The starting design is an antibody Fv set against a chromo domain-containing protein from Aphanomyces. Every binding effect described here is a prediction drawn from computed structures, with nothing measured.

The target sequence: MLKVKSIAGHKFVPDVKDFMLEVLWEGSEDIESSWEPLQKLRHECPAVVKNYVEGVKKASEGDALRKAMKQGSAKN

The starting Fv: VH: QVQLQQPGAELVKPGASVRLSCKASGYTFTKYGHYWVRQRPGQGLQSIGGILPRYDKINFNERFKTKATLTVDKSSSIAYLQLNSLTSEDSAVYYCTRLDISFSSQGFQYWGQGTLVTVSA VL: DIQMTQTTSSLSASLGDRVTISCRASQDVSNYVNWYQQKPDGTVKLLIYYANKLHSGVSSRFSGSGSGTDYSLTIKNLEQEDIATYFCQQYRDSSRTFGGGTKLEIK

Co-folded model of the target and the binder:
């Protein structure tokens, strides 16, 4: 099973009702990136997600991502 | 190379149901959203809803929640719109369209030719 | 569902003119607005996404602007091929509601 190498970007996707993260996959140079829901990745790959969010240059975007992670947890 | 193929027309009686098909080709079906848009004669575009197979999401415009059922056949790359309890107000062209949620845009870029549904006694 | 209103249902202009088509949302849509062109033969083309970003392959004669609840599409140097109906669409939520459309005619 492919492992996450890194996260290349994010955007909010209303049709998924979540932020989507662009995932670059480890172990194959020819595998296309894919867009995965934040709520899925924060449970599967918490360290990679945390590292990406901490590196987001625009503070307002980083705050929105952190808020979405808290709200996803609170909705349970 | 991206193609969304729809039958040209359907004639149905009031009170009946119809299932419209949209055959996708030239791309990986499950990677994209498959959405439906209605246009009555001389009227504007109305978003019905769509399916994002990769994420198990089904979205509806509130107006169509009880009128329509959305399904897909992943193995055949076909999206379906079923319309129930048809009345003359459902007579319209029904377009299928593809949603790309990639970073470039979140708009309806590719459209089928549309199916003209005529509801008459 | 979020409502999108295009109060001008049709407008007429001359070749070479600059026109602006307005669209108002029933609530803040945070620039999640697309603009589409529907030609008389029924074909639909995405022009603008995220309120002001030009979709790939679209003429720079088209531009979008606005924020909050008020959005506009501007077409400069009108050409015969611009005869069409123009629709805004919100995607702030998944209902993806269209405006009623603005039909552009060229004299």
């Amino acid at each position: 099973m492919l492992k996450v190498k890194s996260i290349a970007g994010h955007k909010f996707v209303p049709d998924v009702k979540d932020f989507m993260l662009e995932v670059l996959w480890e172990g194959s140079e020819d595998i296309e990136s894919s867009w995965e829901p934040l709520q899925k990745l924060r449970h599967e790959c918490p360290a990679v997600v945390k590292n990406y969010v901490e590196g987001v240059k625009k503070a307002s975007e980083g705050d929105a991502l952190r808020k979405a992670m808290k709200q996803g947890s609170a909705k349970n | 190379q991206v193609q969304l193929q729809q039958p040209g027309a359907e004639l149905v009686k009031p009170g009946a149901s119809v299932r419209l098909s949209c055959k996708a080709s030239g791309y990986t079906f499950t990677k994209y959203g498959h959405y439906w848009v209605r246009q009555r004669p001389g009227q504007g575009l109305q978003s019905i809803g769509g399916i994002l197979p990769r994420y198990d999401k089904i979205n509806f415009n509130e107006r169509f929640k009880t009128k329509a059922t959305l399904t897909v056949d992943k193995s055949s790359s076909i999206a379906y719109l079923q319309l129930n309890s048809l009345t003359s107000e459902d007579s319209a062209v029904y377009y299928c369209t593809r949603l790309d949620i990639s970073f470039s845009s979140q708009g309806f870029q590719y459209w089928g030719q549309g199916t003209l549904v005529t509801v008459s006694a | 569902d979020i409502q999108m209103t295009q109060t001008t249902s049709s407008l007429s202009a001359s070749l070479g003119d600059r026109v602006t088509i307005s669209c108002r949302a029933s609530q803040d849509v945070s620039n999640y607005v697309n603009w589409y062109q529907q030609k008389p033969d029924g074909t639909v083309k995405l022009l603008i996404y995220y309120a002001n970003k030009l979709h790939s392959g679209v003429s720079s004669r088209f531009s979008g602007s606005g924020s909050g609840t008020d959005y506009s599409l501007t077409i400069k140097n009108l050409e015969q091929e611009d005869i069409a109906t123009y629709f805004c669409q919100q995607y702030r939520d998944s209902s993806r509601t269209f405006g009623g459309g603005t039909k552009l005619e060229i004299k």

Numbering runs sequentially along each chain. H: and L: mark the binder's heavy and light chains, and residues without a prefix are the target's.

The Fv sits over a short loop and the strands beside it. The target's Asp15 is surrounded: H:Tyr35 and H:Asn59 hydrogen-bond to it, L:Arg96 forms a salt bridge, and H:Leu52 and H:Leu99 pack against it. CDR-H3 runs along Lys11 to Val13, while CDR-H2 covers Val16, Met20 and Pro37. Each trial mutates the best design so far, called the template, and is compared with it.

The first trial puts arginine in place of H:Lys31, a CDR-H1 residue that forms a salt bridge with Glu32. Due to this mutation, the predicted interaction is severely undermined. The variant has no reliable pose, and since arginine keeps the positive charge, the contacts offer no explanation.

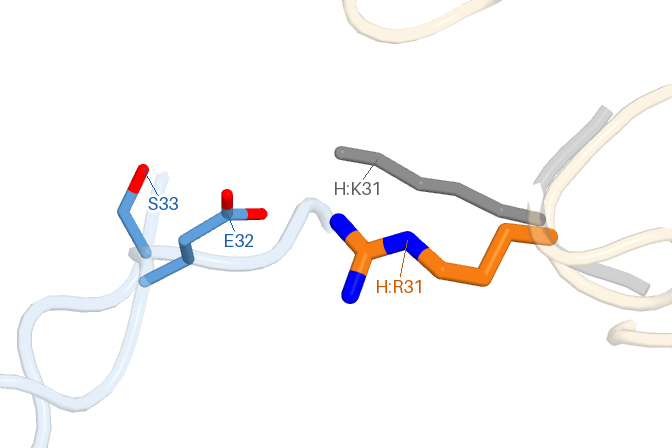
Arginine in place of H:Lys31 near Glu32 and Ser33, overlaid on the template's pose, with the old side chain gray, the new one orange and target residues blue. Dashes in these pictures mark polar contacts in a single prediction; some don't hold up in repeat predictions, and the text doesn't count them.

Trial 2 puts tryptophan in place of both H:Lys31 and L:Tyr32, tyrosine in place of H:Asn59, and aspartate in place of L:Tyr91. The old residues respectively pair with Glu32, rest on Phe12, bond to the Asp15 backbone and graze Pro14. Carrying these mutations, the binder is predicted to attach far less firmly. No dependable pose emerges. Added bulk or a new negative charge near Asp15 could be responsible, but the effects can't be separated.

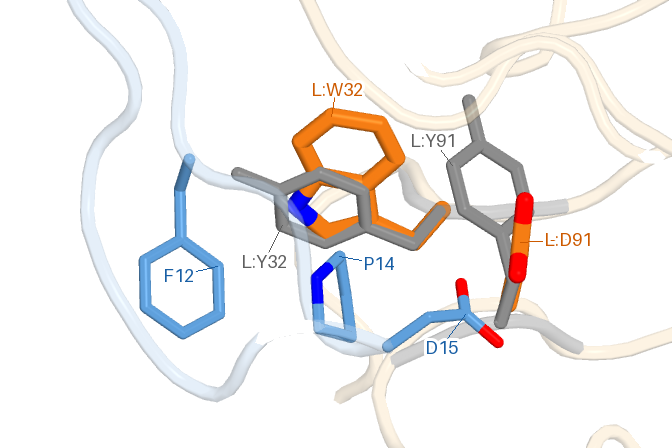
Tryptophan at L:32 and aspartate at L:91 near Phe12, Pro14 and Asp15, overlaid on the template's pose.

Trial 3 tries asparagine in place of H:Leu52, which packs against Asp15 from CDR-H2. This variant is modeled to bind much more loosely, and it can't be placed with confidence. Leucine probably supplies a snug nonpolar wall beside the aspartate that a polar amide can't reproduce.

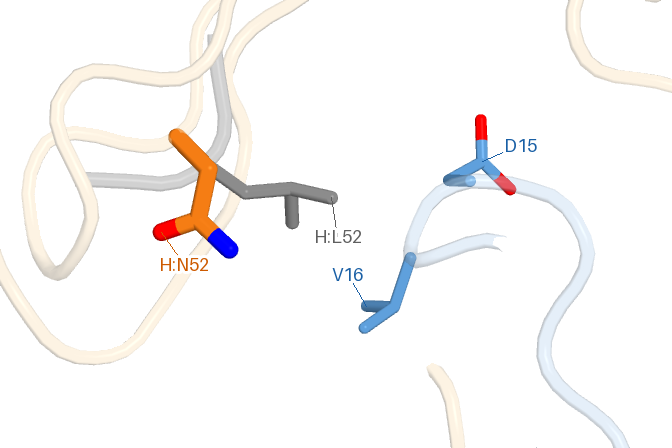
Asparagine in place of H:Leu52 near Asp15 and Val16, overlaid on the template's pose.

Trial 4 brings isoleucine in place of H:Lys57, a CDR-H2 residue lying against Val16. The variant's computed affinity is higher than the template's. Isoleucine keeps the Val16 contact, although H:Tyr55 stops packing on Val16 and H:Asn59 on Asp15. A branched hydrocarbon is likely a better partner for valine than a flexible, charged lysine. This design becomes the template.

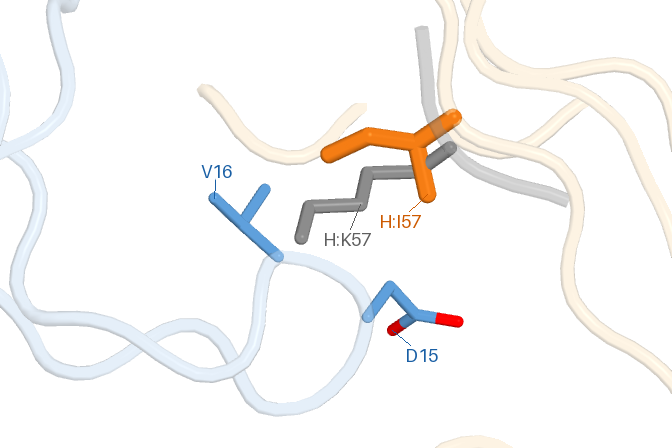
Isoleucine in place of H:Lys57, with Asp15 and Val16.

Trial 5 sets proline in place of H:Tyr35, which hydrogen-bonds to Asp15. With this mutation, predicted affinity falls. Proline makes no lasting contact with the target. The missing hydroxyl is the likely cost, though proline may also strain the binder's backbone.

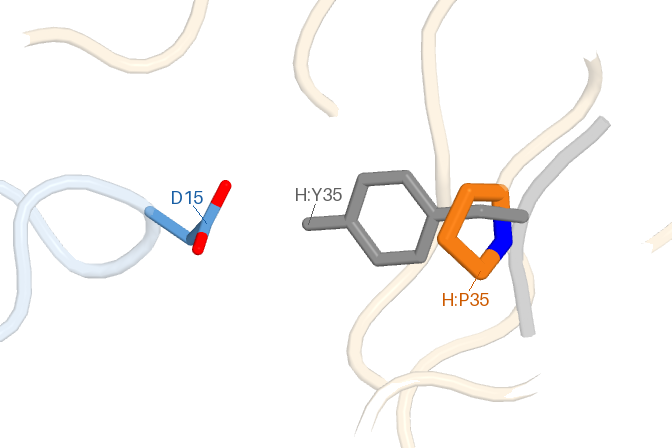
Proline in place of H:Tyr35, with Asp15.

Trial 6 combines threonine in place of H:Ile101, tryptophan in place of H:Ser102, phenylalanine in place of L:Tyr32 and threonine in place of L:Ser94. The CDR-H3 pair bond to Lys11 through their backbones, and H:Ile101 also packs on Val13. L:Tyr32 now rests on Pro14, while L:Ser94 brushes Pro14, Asp15 and Lys17. The set is expected to weaken binding greatly. Without a trustworthy pose, no single mutation can be blamed, though a polar threonine seems a poor match for Val13.

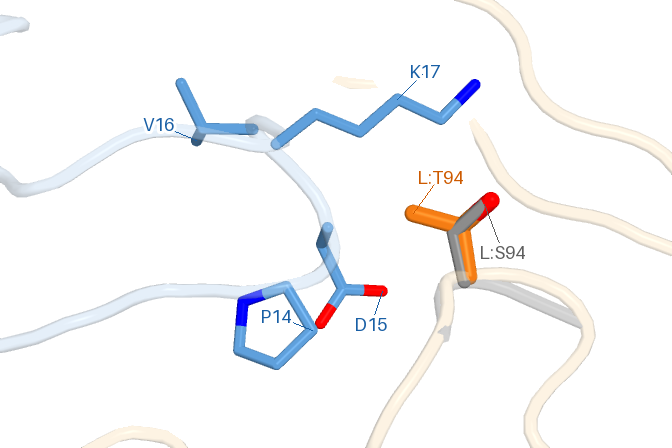
Threonine in place of L:Ser94 near Pro14, Asp15, Val16 and Lys17, overlaid on the template's pose.

Trial 7 returns to arginine in place of H:Lys31, which has no steady contact in the current template. This time the modeled interaction is essentially undisturbed. Arginine forms a salt bridge with Glu32, perhaps too exposed to water to add much. The mutation is not kept, but the contrast with the first trial suggests that its effect depends on the surrounding design.

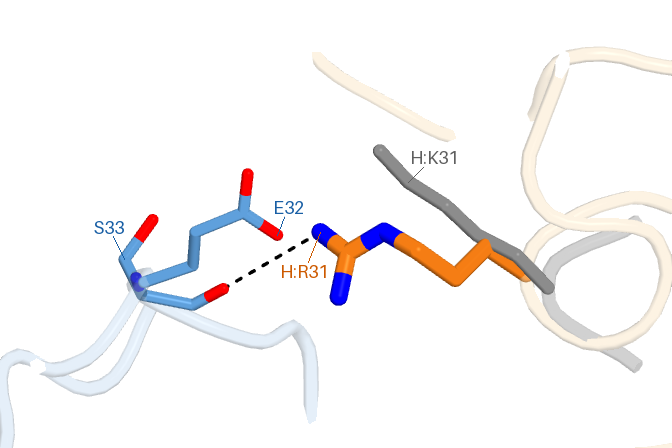
Arginine in place of H:Lys31, with Glu32 and Ser33.

Trial 8 uses threonine in place of H:Ile57, phenylalanine in place of H:Ile101, glutamate in place of H:Gln106 and lysine in place of L:Arg92. The isoleucines pack on Val16 and Val13 respectively. H:Gln106 bonds to the Phe12 backbone and touches Val13, and L:Arg92 skims Phe12 and Pro14. With these mutations, the binder is predicted to hold on less firmly.

H:Phe101 keeps its predecessor's contacts, H:Glu106 trades the glutamine's for a salt bridge with Lys11, and L:Lys92 just reaches Pro14. H:Thr57 leaves Val16 and only grazes Asp15, while H:Tyr55 picks up Val16 and L:Ser94 packs on Asp15. Lost nonpolar packing at H:57 and H:106 may outweigh these gains.

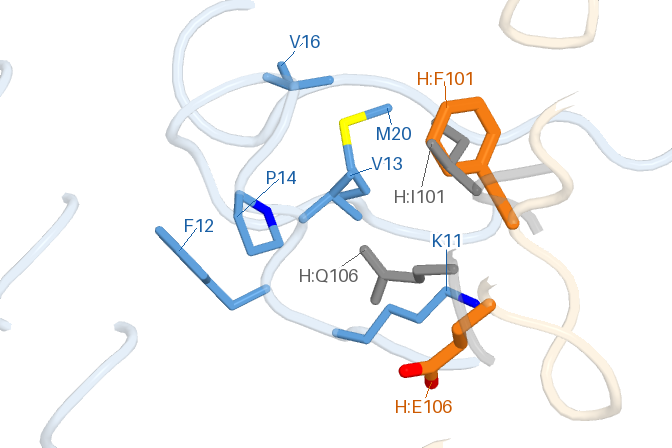
Phenylalanine at H:101 and glutamate at H:106, with Lys11 through Pro14, Val16 and Met20.

Trial 9 tests lysine in place of H:Phe103, a CDR-H3 residue in only faint contact with Lys11. The variant is computed to bind about as tightly as the template, which stays. The new lysine bonds to Lys11 through its backbone, so the side chain probably matters little here.

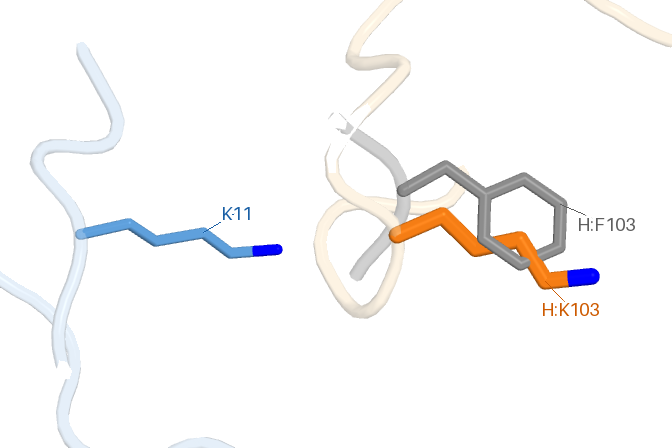
Lysine in place of H:Phe103, with Lys11.

Trial 10 puts lysine in place of H:Gln106, the residue that bonds to the Phe12 backbone and packs on Val13. Predicted affinity is far lower than the template's, and no convincing pose is found. A positive side chain at this spot would plausibly be repelled by Lys11 and sit badly against Val13.

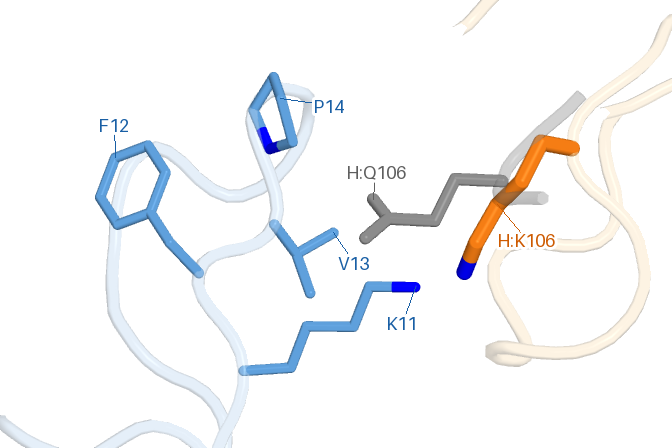
Lysine in place of H:Gln106, with Lys11, Phe12, Val13 and Pro14.

Trial 11 introduces leucine in place of H:Ser102, whose backbone bonds to Lys11. With this mutation, computed affinity holds roughly steady. Leucine keeps that bond and adds packing on Trp35, but H:Ile101 loses its own bond to Lys11. Gain and loss may cancel, and the template keeps its serine.

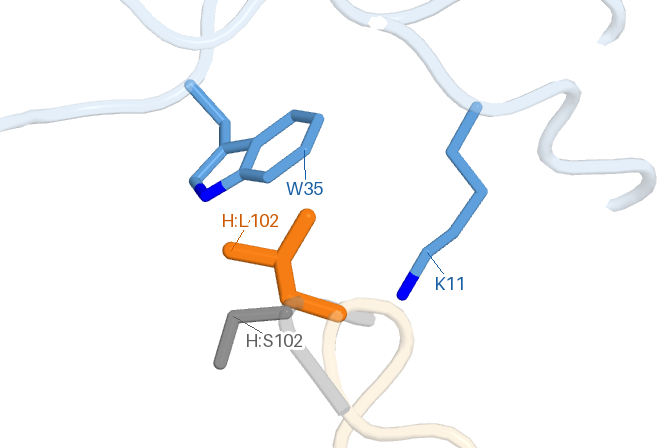
Leucine in place of H:Ser102, with Lys11 and Trp35.

Trial 12 has leucine in place of H:Ile101, proline in place of H:Gln106 and lysine in place of L:Arg92. The first two old residues hold the stretch from Lys11 to Val13, and the third lightly touches Phe12 and Pro14. Together the mutations are expected to weaken binding. H:Leu101 merely brushes Val13, Asp15 and Val16, H:Pro106 has no stable contact, and L:Lys92 grazes Pro14. H:Phe103 now packs on Lys11, but that probably can't replace the lost hydrogen bonds and the hold on Val13.

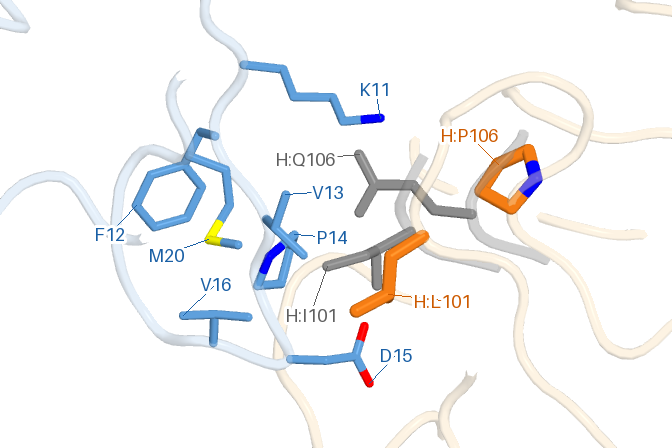
Leucine at H:101 and proline at H:106, with Lys11 through Val16 and Met20.

Trial 13 puts phenylalanine in place of H:Tyr55, tyrosine in place of H:Asn59 and glycine in place of H:Leu99. H:Tyr55 lies on Met20 and Pro37 and bonds to the Trp35 backbone. H:Asn59 bonds to the Asp15 backbone, and H:Leu99 packs against that aspartate. Due to these mutations, the predicted interaction is badly undermined, and the pose becomes uncertain. Removing a hydroxyl, crowding Asp15 and opening a cavity could each contribute.

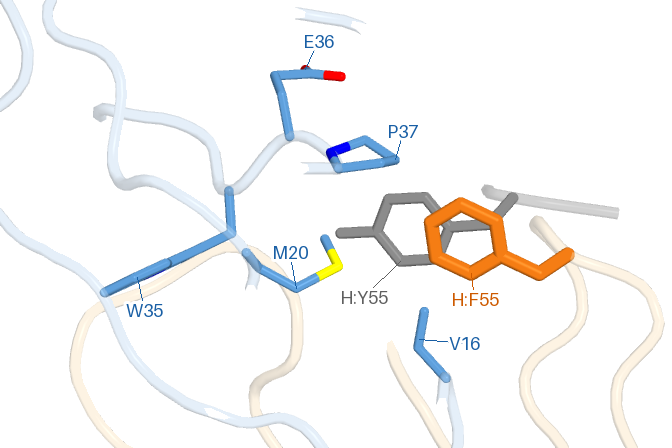
Phenylalanine in place of H:Tyr55 near Val16, Met20, Trp35, Glu36 and Pro37, overlaid on the template's pose.

Trial 14 tries valine in place of H:Ile101, which packs on Val13 and bonds to Lys11 through its backbone. Carrying valine, the binder is modeled to attach less firmly. Both contacts survive, and H:Tyr55 regains Val16, so the contacts alone don't explain the drop. Isoleucine's exact shape may matter, since variants with threonine, phenylalanine or leucine here also fare worse, albeit alongside other mutations.

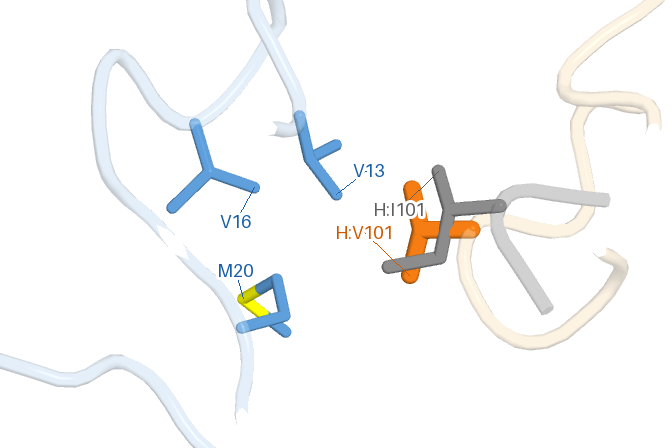
Valine in place of H:Ile101, with Val13, Val16 and Met20.

Trial 15 combines arginine in place of H:Lys31, lysine in place of H:Phe103, leucine in place of H:Gln106 and glutamine in place of L:His55. Of the old residues, H:Gln106 engages Phe12 and Val13, H:Phe103 skims Lys11, and the others have no steady contact. This variant is predicted to bind more tightly, and it becomes the template.

H:Arg31 pairs with Glu32, and the H:Lys103 backbone bonds to Lys11. H:Leu106 gives up the Phe12 bond but packs on Val13, while L:Gln55 stays clear of the target. The first two mutations each make little difference alone on the same template, so a nonpolar leucine against Val13 is an appealing explanation. However, L:Gln55 or the combination could be responsible.

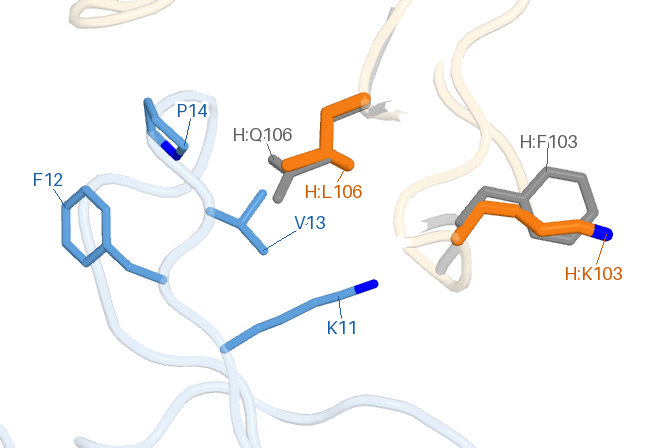
Leucine at H:106 and lysine at H:103, with Lys11, Phe12, Val13 and Pro14.

Trial 16 brings glycine in place of H:Asp56, histidine in place of L:Tyr32 and phenylalanine in place of L:Arg92. H:Asp56 has no lasting contact, L:Tyr32 rests on Pro14, and L:Arg92 just reaches that proline. The variant's computed affinity is higher than the template's, and all three mutations are kept.

Both new light-chain residues pack on Asn76 and hydrogen-bond to it, the phenylalanine through its backbone. H:Gly56 makes no steady contact. The added foothold may explain the gain, though no mutation is tested alone and Asn76, at the end of the target sequence, could be mobile.

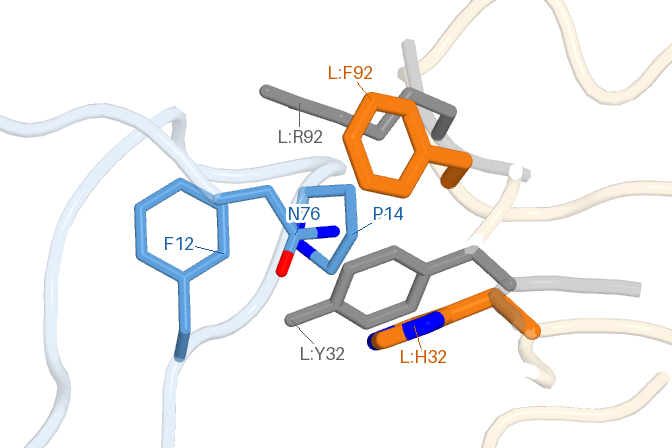
Histidine at L:32 and phenylalanine at L:92, with Phe12, Pro14 and Asn76.

That design is the best overall, with a confidently modeled interface and far better predicted binding than the start. It carries H:Arg31, H:Gly56, H:Ile57, H:Lys103, H:Leu106, L:His32, L:Gln55 and L:Phe92. In its model, H:Arg31 also bonds to the Ser33 backbone and H:Arg54 pairs with Glu36, while H:Leu106 is no longer among the clear contacts.

The final Fv: VH: QVQLQQPGAELVKPGASVRLSCKASGYTFTRYGHYWVRQRPGQGLQSIGGILPRYGIINFNERFKTKATLTVDKSSSIAYLQLNSLTSEDSAVYYCTRLDISKSSLGFQYWGQGTLVTVSA VL: DIQMTQTTSSLSASLGDRVTISCRASQDVSNHVNWYQQKPDGTVKLLIYYANKLQSGVSSRFSGSGSGTDYSLTIKNLEQEDIATYFCQQYFDSSRTFGGGTKLEIK

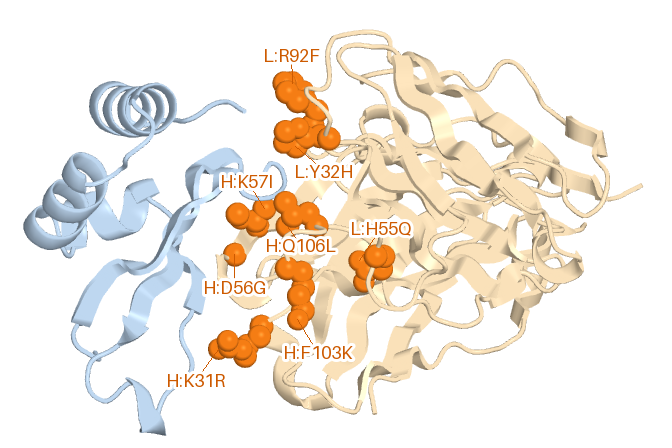
The whole final complex, with the target pale blue, the binder pale orange and side chains that differ from the start as orange spheres.

For this target, the predictions favor an intact pocket around Asp15: hydrogen bonds from H:Tyr35 and H:Asn59, a positive charge from L:Arg96, and nonpolar walls from H:Leu52 and H:Leu99. They favor isoleucine at H:57 against Val16 and at H:101 against Val13, with H:Tyr55 lying over Met20 and Pro37 and bonding to Trp35. Lys11 is held by the CDR-H3 backbone, which leaves some freedom of side chain at H:102 and H:103. Leucine at H:106, arginine at H:31 facing Glu32, and rings at L:32 and L:92 facing Asn76 are favored only as parts of combinations.

The mutations the predictions warn against most clearly are a polar residue such as asparagine at H:52, proline at H:35, a positive lysine at H:106, and even the small trim from isoleucine to valine at H:101.